# Substitutions in an antibody Fv modelled against a DUF1318 protein

The target was a DUF1318 domain-containing protein from Gammaproteobacteria, and the sequence used may represent just one domain of it.

Target sequence: MSTRSLGFALLFGLLALMGGRETLAADLSLSSAKTQGLVGEQYDGYLGRVAGGADVQRLIANVNAKRRAQYQRIAQANNISLAAVEARAGQKTIEKTAPGHLIKLQGQGWRKK

The binder was a 233-residue antibody Fv, numbered here sequentially along each chain.

Starting design: VH: EVQLVQSGAEVKKPGESLKISCKGSGYTFDDHGIGWVRQMPGEGLEWLGIILLLFSVTKYSPSFQGQVTISVDKSINTAYLHWSSLKASDTAMYFCARDPFQFLGLKYMVRQIDPWGQGTLVTVSS VL: EIQMTQSPSTLSASVGDRVTITCRASQSISSDLAWYQQKPGKAPKLLIYKASTLQSGVPSRFSASGSGTEFTLTISGLQPDDFATYYCQQHYTLPYAFGQGTKVEIK

Modelled complex:
């Protein structure tokens, strides 16, 4: 079993973690990036880049680093492989993806949900 | 309301097979674990094992590996504890309990065993 | 496997007393410890999780603390309803483990 806090619920909503609603020119939110079709959810549990430059890549790296740490804690607590957690997380995050946002199934290109 | 309802008490002879059940309701059954706990007469709680439905994996306490089988029928939200050949030493109260796991936005659950089933008394005697 | 050791095995106390039960883990479990109350013939009832978080509906006379390997459950102002056996349980990693239990008897 793994232990978590409500803070992890905000891993997918970066704007909520900032405490305010200020948007800086260099800050790209996960929600905005998904709406603009710049990123999407992948079968392996991680965000992938669909389009965009350095700001998109920075967002992806930050989100994926936090996800990997969470997946490793889940794997440790449940005494299962990281790969098993990643695969199930990918399934769940794709399942929860809003209609019109991009997803990538295994062996396929990007498509709208 | 989240509930686990277990099958009724059993009186069996050594060598017989037995499957007892634990039906979950009031929550998304497939997202959580169902663990089993044994309590022999006058004794403490012993962790037997768990089925992690989210991952389709069963984990047993080493002391009980090969002694019982944990399984699930997802279509009726029911977990099972199964003996192929009962022994007198299997006489005990058996509880199922939910091991919550939330994958909503990959929130960590604080793993606390709640709720518990009401228990199933298994008596094995010649 | 993580071993959990509870003490004392039995304690006798009077209504109104402050009682403390300790639980020790064989290795660090961070704050991933739960406390349960069990009355004869009943399923265990969750009291505390994450070492110190009181479960909804549990009276405030129950409190708990600890991290790493040492944990305590405290009942302040023992009531007749608190006659029971108390178990700690690590929820840090599978397989889980319970302490052997502490029976609280009223004197």
């Amino acid at each position: 079993m793994s232990t978590r806090s409500l803070g992890f619920a905000l891993l997918f909503g970066l704007l909520a973690l900032m405490g305010g609603r200020e948007t800086l020119a260099a800050d790209l939110s996960l929600s905005s990036a998904k709406t603009q079709g710049l990123v999407g959810e992948q079968y392996d549990g991680y965000l992938g880049r669909v389009a965009g430059g350095a700001d998109v890549q920075r967002l992806i790296a930050n989100v994926n680093a936090k996800r990997r740490a969470q997946y490793q804690r889940i794997a440790q607590a449940n005494n299962i492989s990281l790969a098993a957690v990643e695969a199930r997380a990918g399934q769940k995050t794709i399942e929860k993806t809003a209609p019109g946002h991009l997803i990538k199934l295994q062996g396929q290109g990007w498509r709208k949900k | 309301e989240v509930q686990l309802v277990q099958s009724g008490a059993e009186v069996k002879k050594p060598g017989e097979s037995l499957k007892i059940s634990c039906k979950g309701s009031g929550y998304t059954f497939d997202d959580h674990g169902i663990g089993w706990v044994r309590q022999m007469p006058g004794e403490g709680l012993e962790w037997l094992g768990i089925i992690l439905l989210l991952f389709s994996v069963t984990k047993y306490s080493p002391s009980f590996q090969g002694q019982v089988t944990i399984s699930v029928d997802k279509s009726i939200n029911t977990a099972y504890l199964h003996w192929s050949s009962l022994k007198a030493s299997d006489t005990a109260m058996y509880f199922c309990a939910r091991d919550p796991f939330q994958f909503l936005g990959l929130k960590y659950m604080v793993r606390q065993i709640d709720p518990w089933g009401q228990g199933t008394l298994v008596t094995v005697s010649s | 496997e993580i071993q959990m050791t509870q003490s004392p095995s039995t304690l006798s106390a009077s209504v109104g007393d402050r009682v403390t039960i300790t639980c020790r883990a064989s290795q660090s479990i961070s704050s991933d410890l739960a406390w349960y109350q069990q009355k004869p013939g009943k399923a265990p009832k969750l009291l505390i999780y994450k070492a110190s978080t009181l479960q909804s509906g549990v009276p405030s006379r129950f409190s708990a603390s600890g991290s790493g390997t040492e944990f305590t459950l405290t009942i302040s102002g023992l009531q007749p309803d608190d006659f029971a056996t108390y178990y700690c349980q690590q929820h840090y990693t599978l397989p889980y483990a319970f302490g052997q239990g502490t029976k609280v008897e009223i004197k």

The site ran from target Arg67 to Lys96 and was helical apart from a loop at Asn79 and Ile80. It offered basic and amide side chains alongside the nonpolar Ile74, Ala77, Ile80, Val85 and Ala89. The starting Fv met it with all three VH CDRs, CDR-L1 and CDR-L3.

All structures and effects described here came from computation, not from experiment. Each mutant was built on and compared with the reference, the best design up to that point. Binder residues are labelled VH or VL, and residues without a chain label belong to the target.

## VH R111V

The CDR-H3 substitution R111V was computed to be about neutral. VH Arg111 had hydrogen-bonded to Asn78, whereas valine, short and nonpolar, made no lasting target contact. The Fv shifted, and VL Tyr92 gained a backbone hydrogen bond to Gln76. The arginine's bond therefore seemed dispensable in this setting, and the starting design remained the reference.

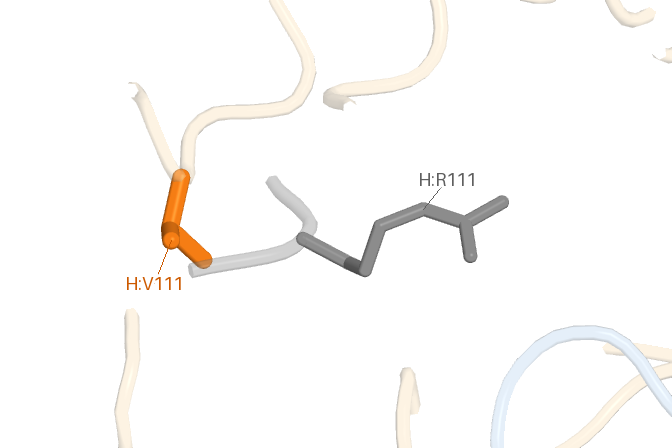
VH R111V, with the old side chain in gray and the new one in orange; target residues, blue in these close-ups, are too distant to appear here. The close-ups each come from a single predicted structure, whose polar contacts are dashed; the text counts only contacts that most of the models share.

## VL Y96H

Y96H, in CDR-L3, also made little computed difference. VL Tyr96 had no stable target contact, but histidine hydrogen-bonded to the Ala77 backbone. As the Fv moved, VH Asp31 gained a salt bridge to Lys96, VH Phe101 met Arg73, and VL Tyr92 again bonded to Gln76. In exchange, VH Arg111 lost its bond to Asn78, VL Thr93 its bond to the Gln76 backbone, and VH Lys59 its packing against Asn79. Gains and losses apparently cancelled, and the substitution was not kept.

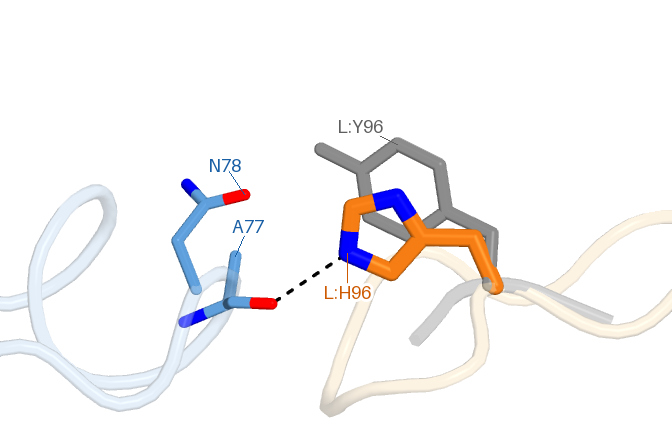
VL Y96H beside target Ala77 and Asn78.

## VL K50P

Placing proline in CDR-L2 with K50P was computed to be unfavorable. Neither VL Lys50 nor the proline engaged the target consistently, so direct contacts did not explain the result. Proline restricts the backbone and might have distorted the loop, which would fit the accompanying change in binding position. The reference kept its lysine.

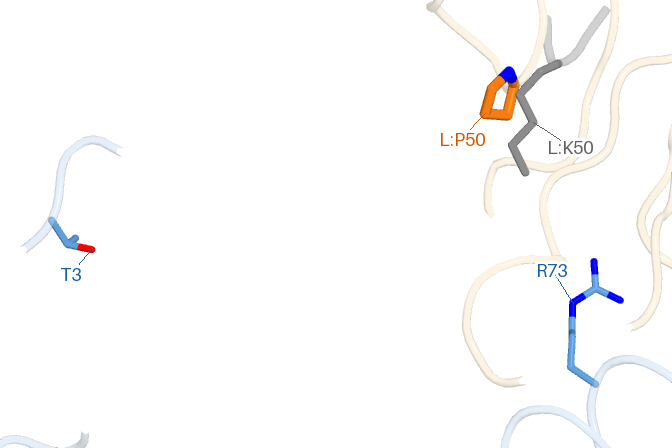
VL K50P with target Thr3 and Arg73.

## VH G105A/K107L with VL K50E

This triple mutant was computed to be strongly unfavorable and was dropped. In the reference, VH Gly105 had only grazed Lys96, VH Lys107 had grazed Gln70, and VL Lys50 had no regular partner. The mutant could not be placed reliably on the target, so its contacts were unknown. Lost glycine flexibility or altered charge could have contributed, but no single substitution could be blamed.

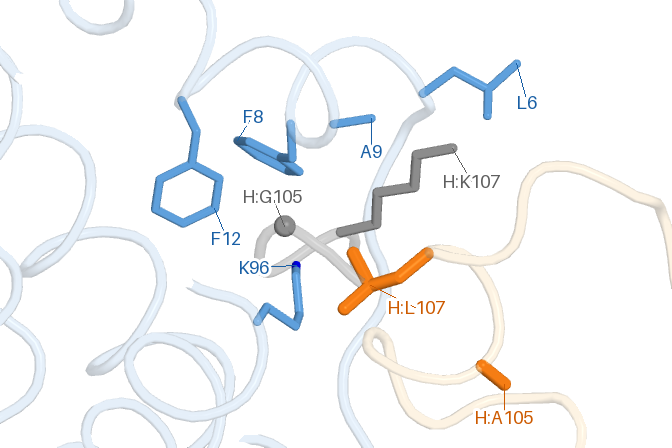
VH K107L and G105A with target Leu6, Phe8, Ala9, Phe12 and Lys96.

## VH L54Y/L106Y/Y108I

The computed effect of L54Y/L106Y/Y108I was roughly neutral. In CDR-H2, VH Tyr54 kept the leucine's backbone hydrogen bond to Arg88 but lost its packing there. In CDR-H3, VH Tyr106 still lay against Arg67 and Tyr71 and also reached Thr93, while the backbone bond to Gln70 disappeared. VH Ile108 touched Ile74, where the tyrosine had rested on Arg73.

With the Fv repositioned, VL Tyr92 gained its bond to Gln76 and VH Arg111 lost its bond to Asn78. The contacts seemed to have been redistributed without net benefit, and the reference was unchanged.

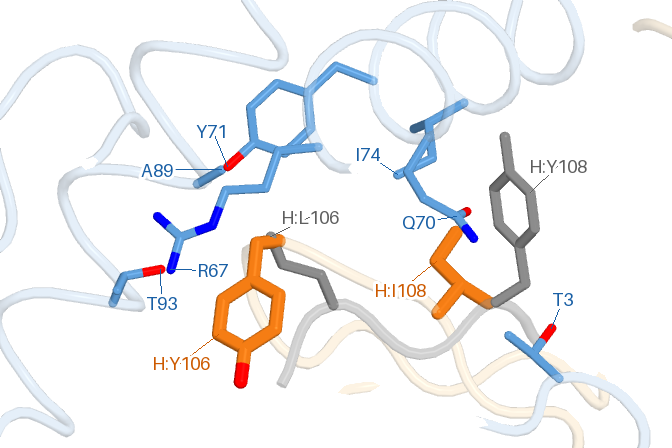
VH L106Y and Y108I among target residues including Arg67, Gln70, Tyr71, Ile74 and Thr93.

## VL L94F

On its own, L94F was computed to be highly unfavorable. VL Leu94 had nestled against Asn78 and shared a backbone-to-backbone hydrogen bond with Ala77, holding CDR-L3 close to the end of the helix. With phenylalanine, no dependable binding arrangement emerged. The larger, rigid ring probably did not fit at such close range, and leucine was retained.

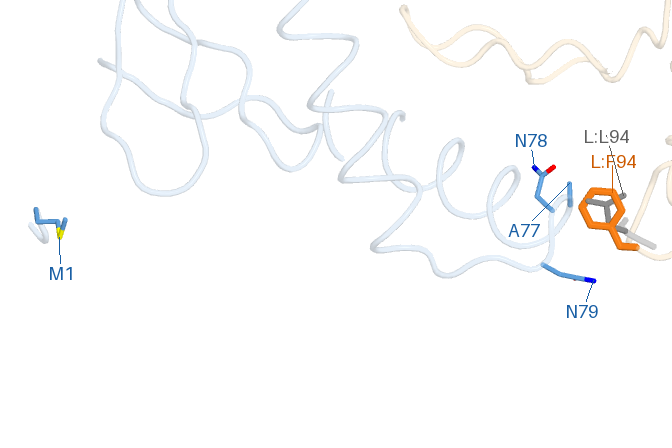
VL L94F near target Ala77, Asn78 and Asn79.

## VH F101Y

Adding a hydroxyl to CDR-H3 through F101Y was computed to have almost no effect. VH Phe101 had lain against Ile74, whereas tyrosine only brushed Asn78. The Fv shifted, and the bond from VL Tyr92 to Gln76 reappeared. This ring's contact with Ile74 was apparently not critical, but tyrosine offered no advantage and was not adopted.

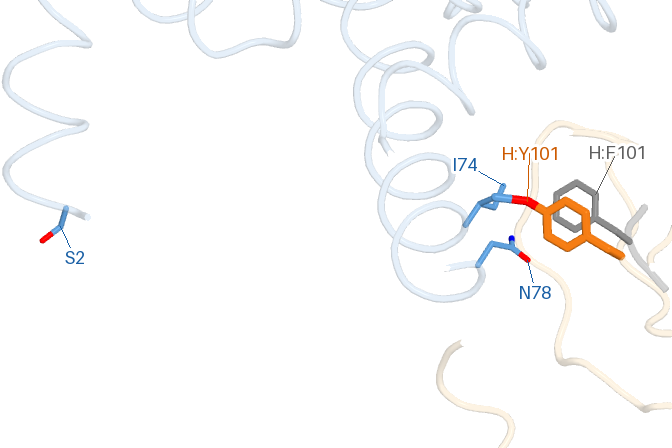
VH F101Y with target Ser2, Ile74 and Asn78.

## VH Y108V/R111S with VL D32E

Together, these substitutions were computed to be strongly unfavorable. The reference had held Arg73 through packing by VH Tyr108 and a salt bridge from VL Asp32 in CDR-L1, while VH Arg111 bonded to Asn78. The mutant gave no trustworthy model of the complex and was discarded. Since VH Arg111 had been replaceable alone, disturbing both partners of Arg73 was a plausible cause, though an untested one.

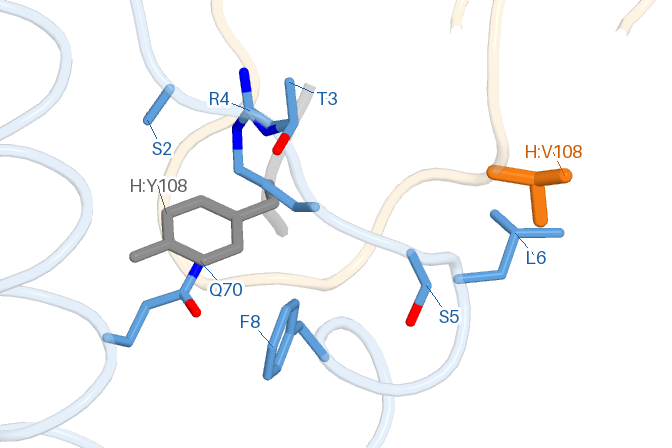
VH Y108V with target Gln70 and N-terminal residues including Arg4, Leu6 and Phe8.

## VH L54E/F101S/K107L

A large unfavorable effect was computed for L54E/F101S/K107L. VH Leu54 had lain along Arg88 and VH Phe101 against Ile74, with VH Lys107 skimming Gln70. The mutant's placement was too uncertain to assign new contacts. Glutamate might have been expected to suit an arginine, but making two hydrophobic contact residues polar at once may have cost more. None of the three was carried forward.

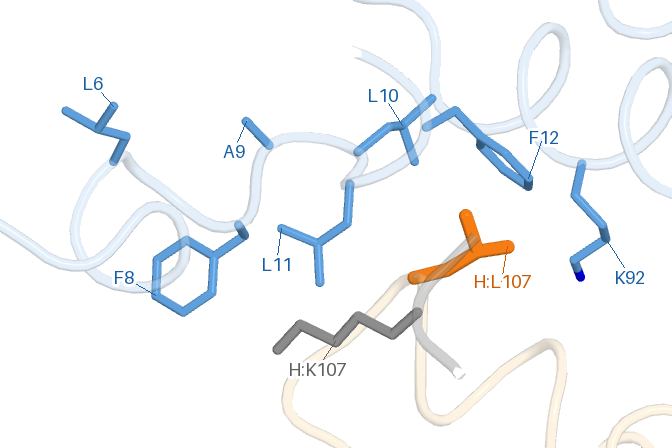
VH K107L with target Leu6, Phe8, Phe12 and Lys92, among others.

## VH L54F

L54F was computed to be favorable, and this mutant became the reference. Like leucine, VH Phe54 lay against Arg88 and made a backbone hydrogen bond to it. The Fv shifted and VL Tyr92 bonded to Gln76, but neutral mutants had shown that bond too, so it was unlikely to account for the gain.

A flat ring may cover the long arginine side chain better than leucine does. Tyrosine had lost this packing, although it was tested only alongside other substitutions.

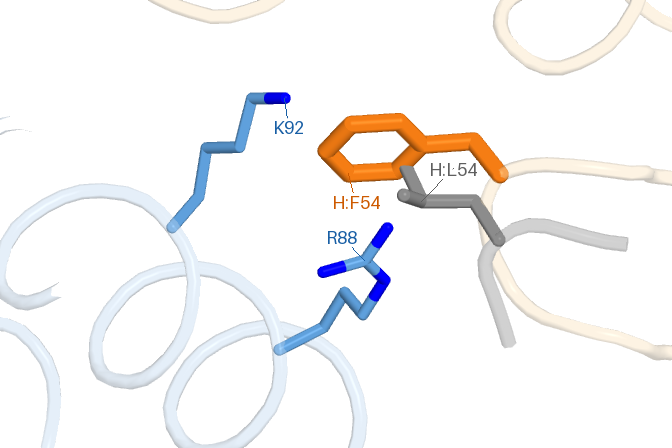
VH L54F beside target Arg88 and Lys92.

## VH F54K/F55H/K107F

Against the new reference, F54K/F55H/K107F was computed to be very unfavorable and was not kept. VH Phe54 had covered Arg88, and VH Phe55 had sat among Ile74, Ile80, Val85 and Arg88, while VH Lys107 now had no persistent contact. No credible complex was obtained. Lysine near Arg88 could have been repelled, and histidine may have been too polar for the hydrophobic patch, but the three effects were not separated.

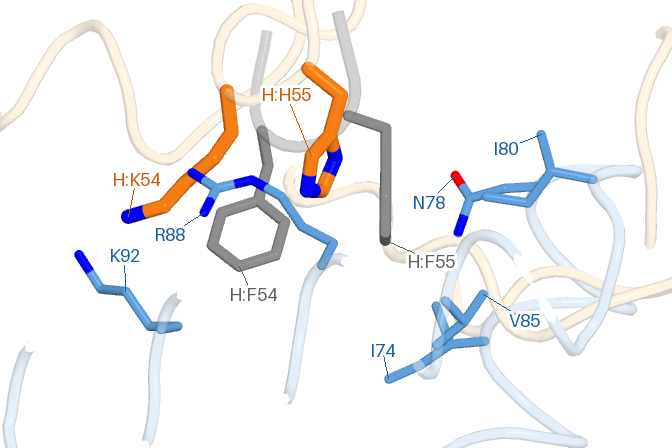
VH F55H and F54K with target Ile74, Asn78, Ile80, Val85, Arg88 and Lys92.

## VH Y108D with VL Y92I/T93H

This combination was computed to be markedly unfavorable. VH Tyr108 had been in light contact with Arg73, and aspartate found no stable partner despite its complementary charge. VL Tyr92 had both rested on Gln76 and bonded to it, whereas isoleucine merely grazed Ala77. VL His93 lay against Gln76 and Ala77 but lacked the threonine's hydrogen bond to the Gln76 backbone.

The Fv moved, bringing VH Val57 against Ile80. That gain probably could not offset the weakened hold on Gln76, and the L54F mutant stayed the reference.

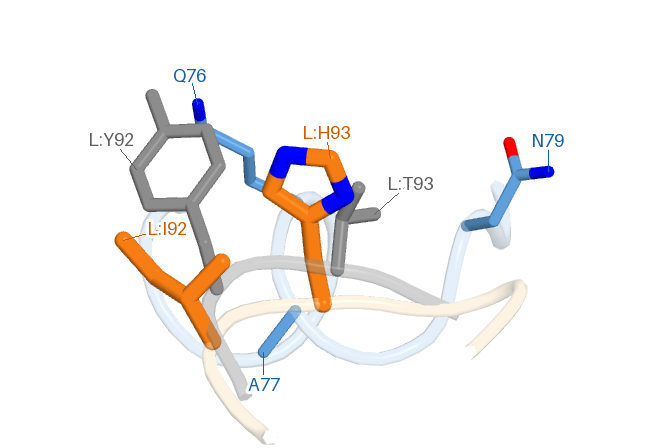
VL T93H and Y92I with target Gln76, Ala77 and Asn79.

## VH L106F/K107L with VL D32N

The mutant carrying these three substitutions was computed to be favorable and replaced the reference. In the L54F background, VH Leu106 had only skimmed Gln70, and neither VH Lys107 nor VL Asp32 had held a steady contact. Now VH Phe106 lay against Arg67 and Gln70, VH Leu107 reached Ile74 and Ala89, and VL Asn32 hydrogen-bonded to Arg73.

Elsewhere in CDR-H3, VH Met109 gained a backbone bond to Gln70 and contact with Arg73. VH Phe103 exchanged Ala89 for Lys96, and VH Phe101 left Ile74. Leucine plausibly suited the nonpolar surface between the helices better than lysine, yet K107L had also appeared in two strongly unfavorable mutants. The gain could be assigned only to the combination.

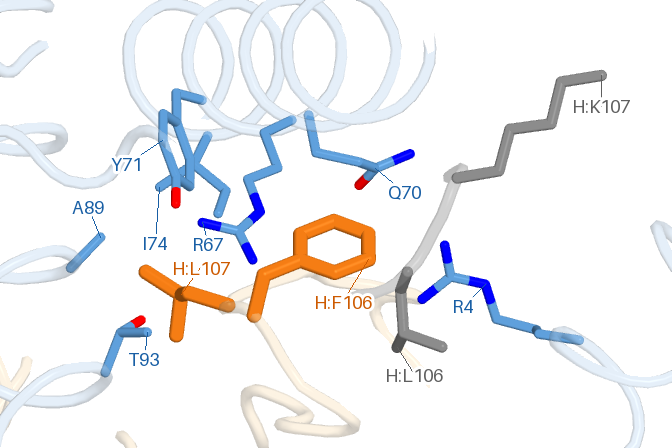
VH L106F and K107L among target residues including Arg67, Gln70, Tyr71, Ile74, Ala89 and Thr93.

## VH F106L

Reverting this position alone was computed to be unfavorable. VH Leu106 touched Arg67 and Gln70 just as phenylalanine had, but backbone hydrogen bonds from VH Met109 to Gln70 and from VL His91 to Arg73 were lost. VL Thr93 gained a bond to Gln76 and contact with Ala77, apparently too little to compensate. The reversion showed that VH Phe106 contributed in this background, perhaps by seating CDR-H3 so that nearby bonds could form, and it was retained.

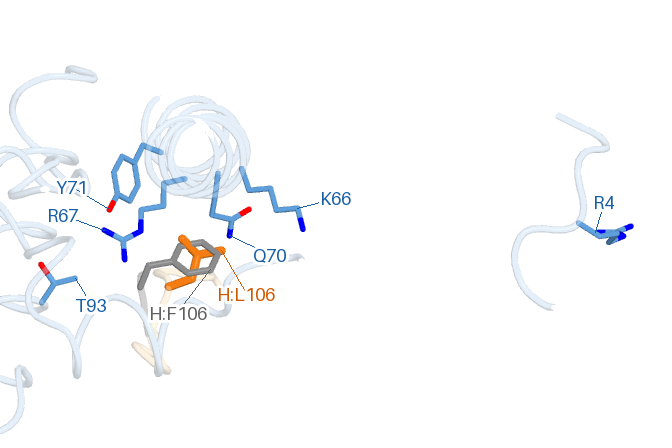
VH F106L with target residues including Lys66, Arg67, Gln70 and Tyr71.

## VH F54L/L104Y/G105K

For F54L/L104Y/G105K, the computed effect was unfavorable. VH Phe54 had by now reached Lys92 as well as Arg88, and leucine kept only the Arg88 interactions. VH Tyr104, like the leucine before it, had no stable contact. VH Lys105 added glancing contacts with Leu30 and Glu41 to those glycine had made with Arg67 and Thr93.

Hydrogen bonds from VH Met109 to Gln70, VH Arg111 to Asn78 and VL His91 to Arg73 disappeared. The result agreed with the earlier preference for VH Phe54, although the CDR-H3 substitutions may have shared the cost. The reference stood.

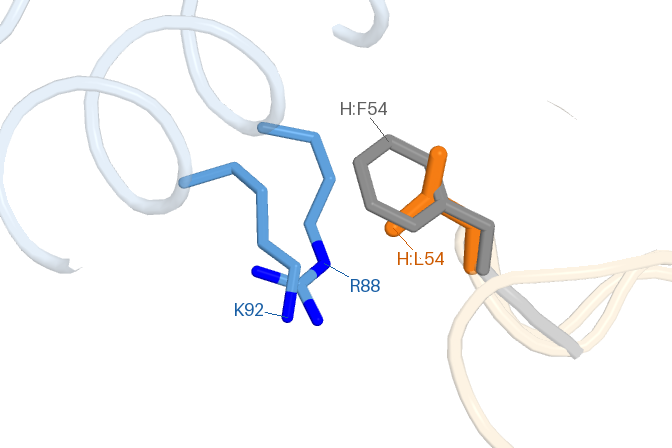
VH F54L beside target Arg88 and Lys92.

## The resulting design and the target's preferences

The best design carried VH L54F/L106F/K107L and VL D32N. It was computed to be far more favorable than the start, and its interface was predicted with confidence.

Final design: VH: EVQLVQSGAEVKKPGESLKISCKGSGYTFDDHGIGWVRQMPGEGLEWLGIILLFFSVTKYSPSFQGQVTISVDKSINTAYLHWSSLKASDTAMYFCARDPFQFLGFLYMVRQIDPWGQGTLVTVSS VL: EIQMTQSPSTLSASVGDRVTITCRASQSISSNLAWYQQKPGKAPKLLIYKASTLQSGVPSRFSASGSGTEFTLTISGLQPDDFATYYCQQHYTLPYAFGQGTKVEIK

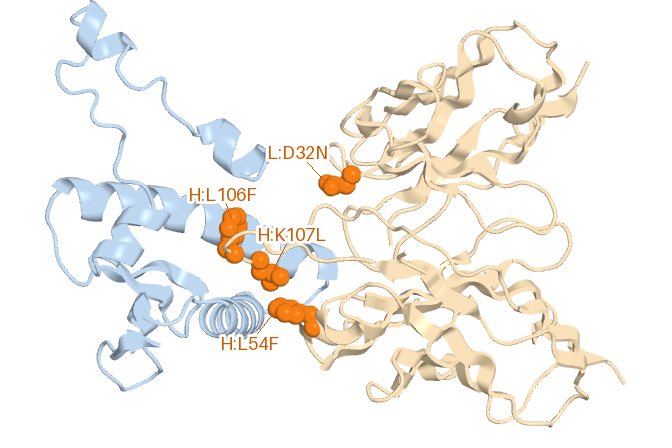
The final complex, with the target in pale blue, the Fv in pale orange and side chains that differ from the start as orange spheres.

The predictions favored hydrophobic side chains laid along this site's long basic and amide residues. The clearest evidence was for phenylalanine at VH 54, over Arg88 and Lys92, and at VH 106, over Arg67 and Gln70, since each outperformed leucine in a single substitution. VH Phe55, Leu107 and Met109 covered the nonpolar surface around Ile74, and VH Phe103 lay along Lys92, Thr93 and Lys96, though their individual contributions were not isolated.

Polar contacts completed the modelled interface. VH Asp31 paired with Lys92, VH Lys59 bonded to the Asn79 backbone, and VL Asn32 bonded to Arg73. VL His91 through Leu94 formed hydrogen bonds, largely involving backbone atoms, from Arg73 to Asn79, with leucine much preferred to phenylalanine at VL 94.

The predictions argued against proline at VL 50, against combinations that made the hydrophobic CDR-H2 contacts polar or charged, and against combinations that loosened the hold on Arg73 or Gln76. Although the site was rich in basic residues, no mutant that introduced an acidic side chain was favored, with the caveat that each also carried other substitutions.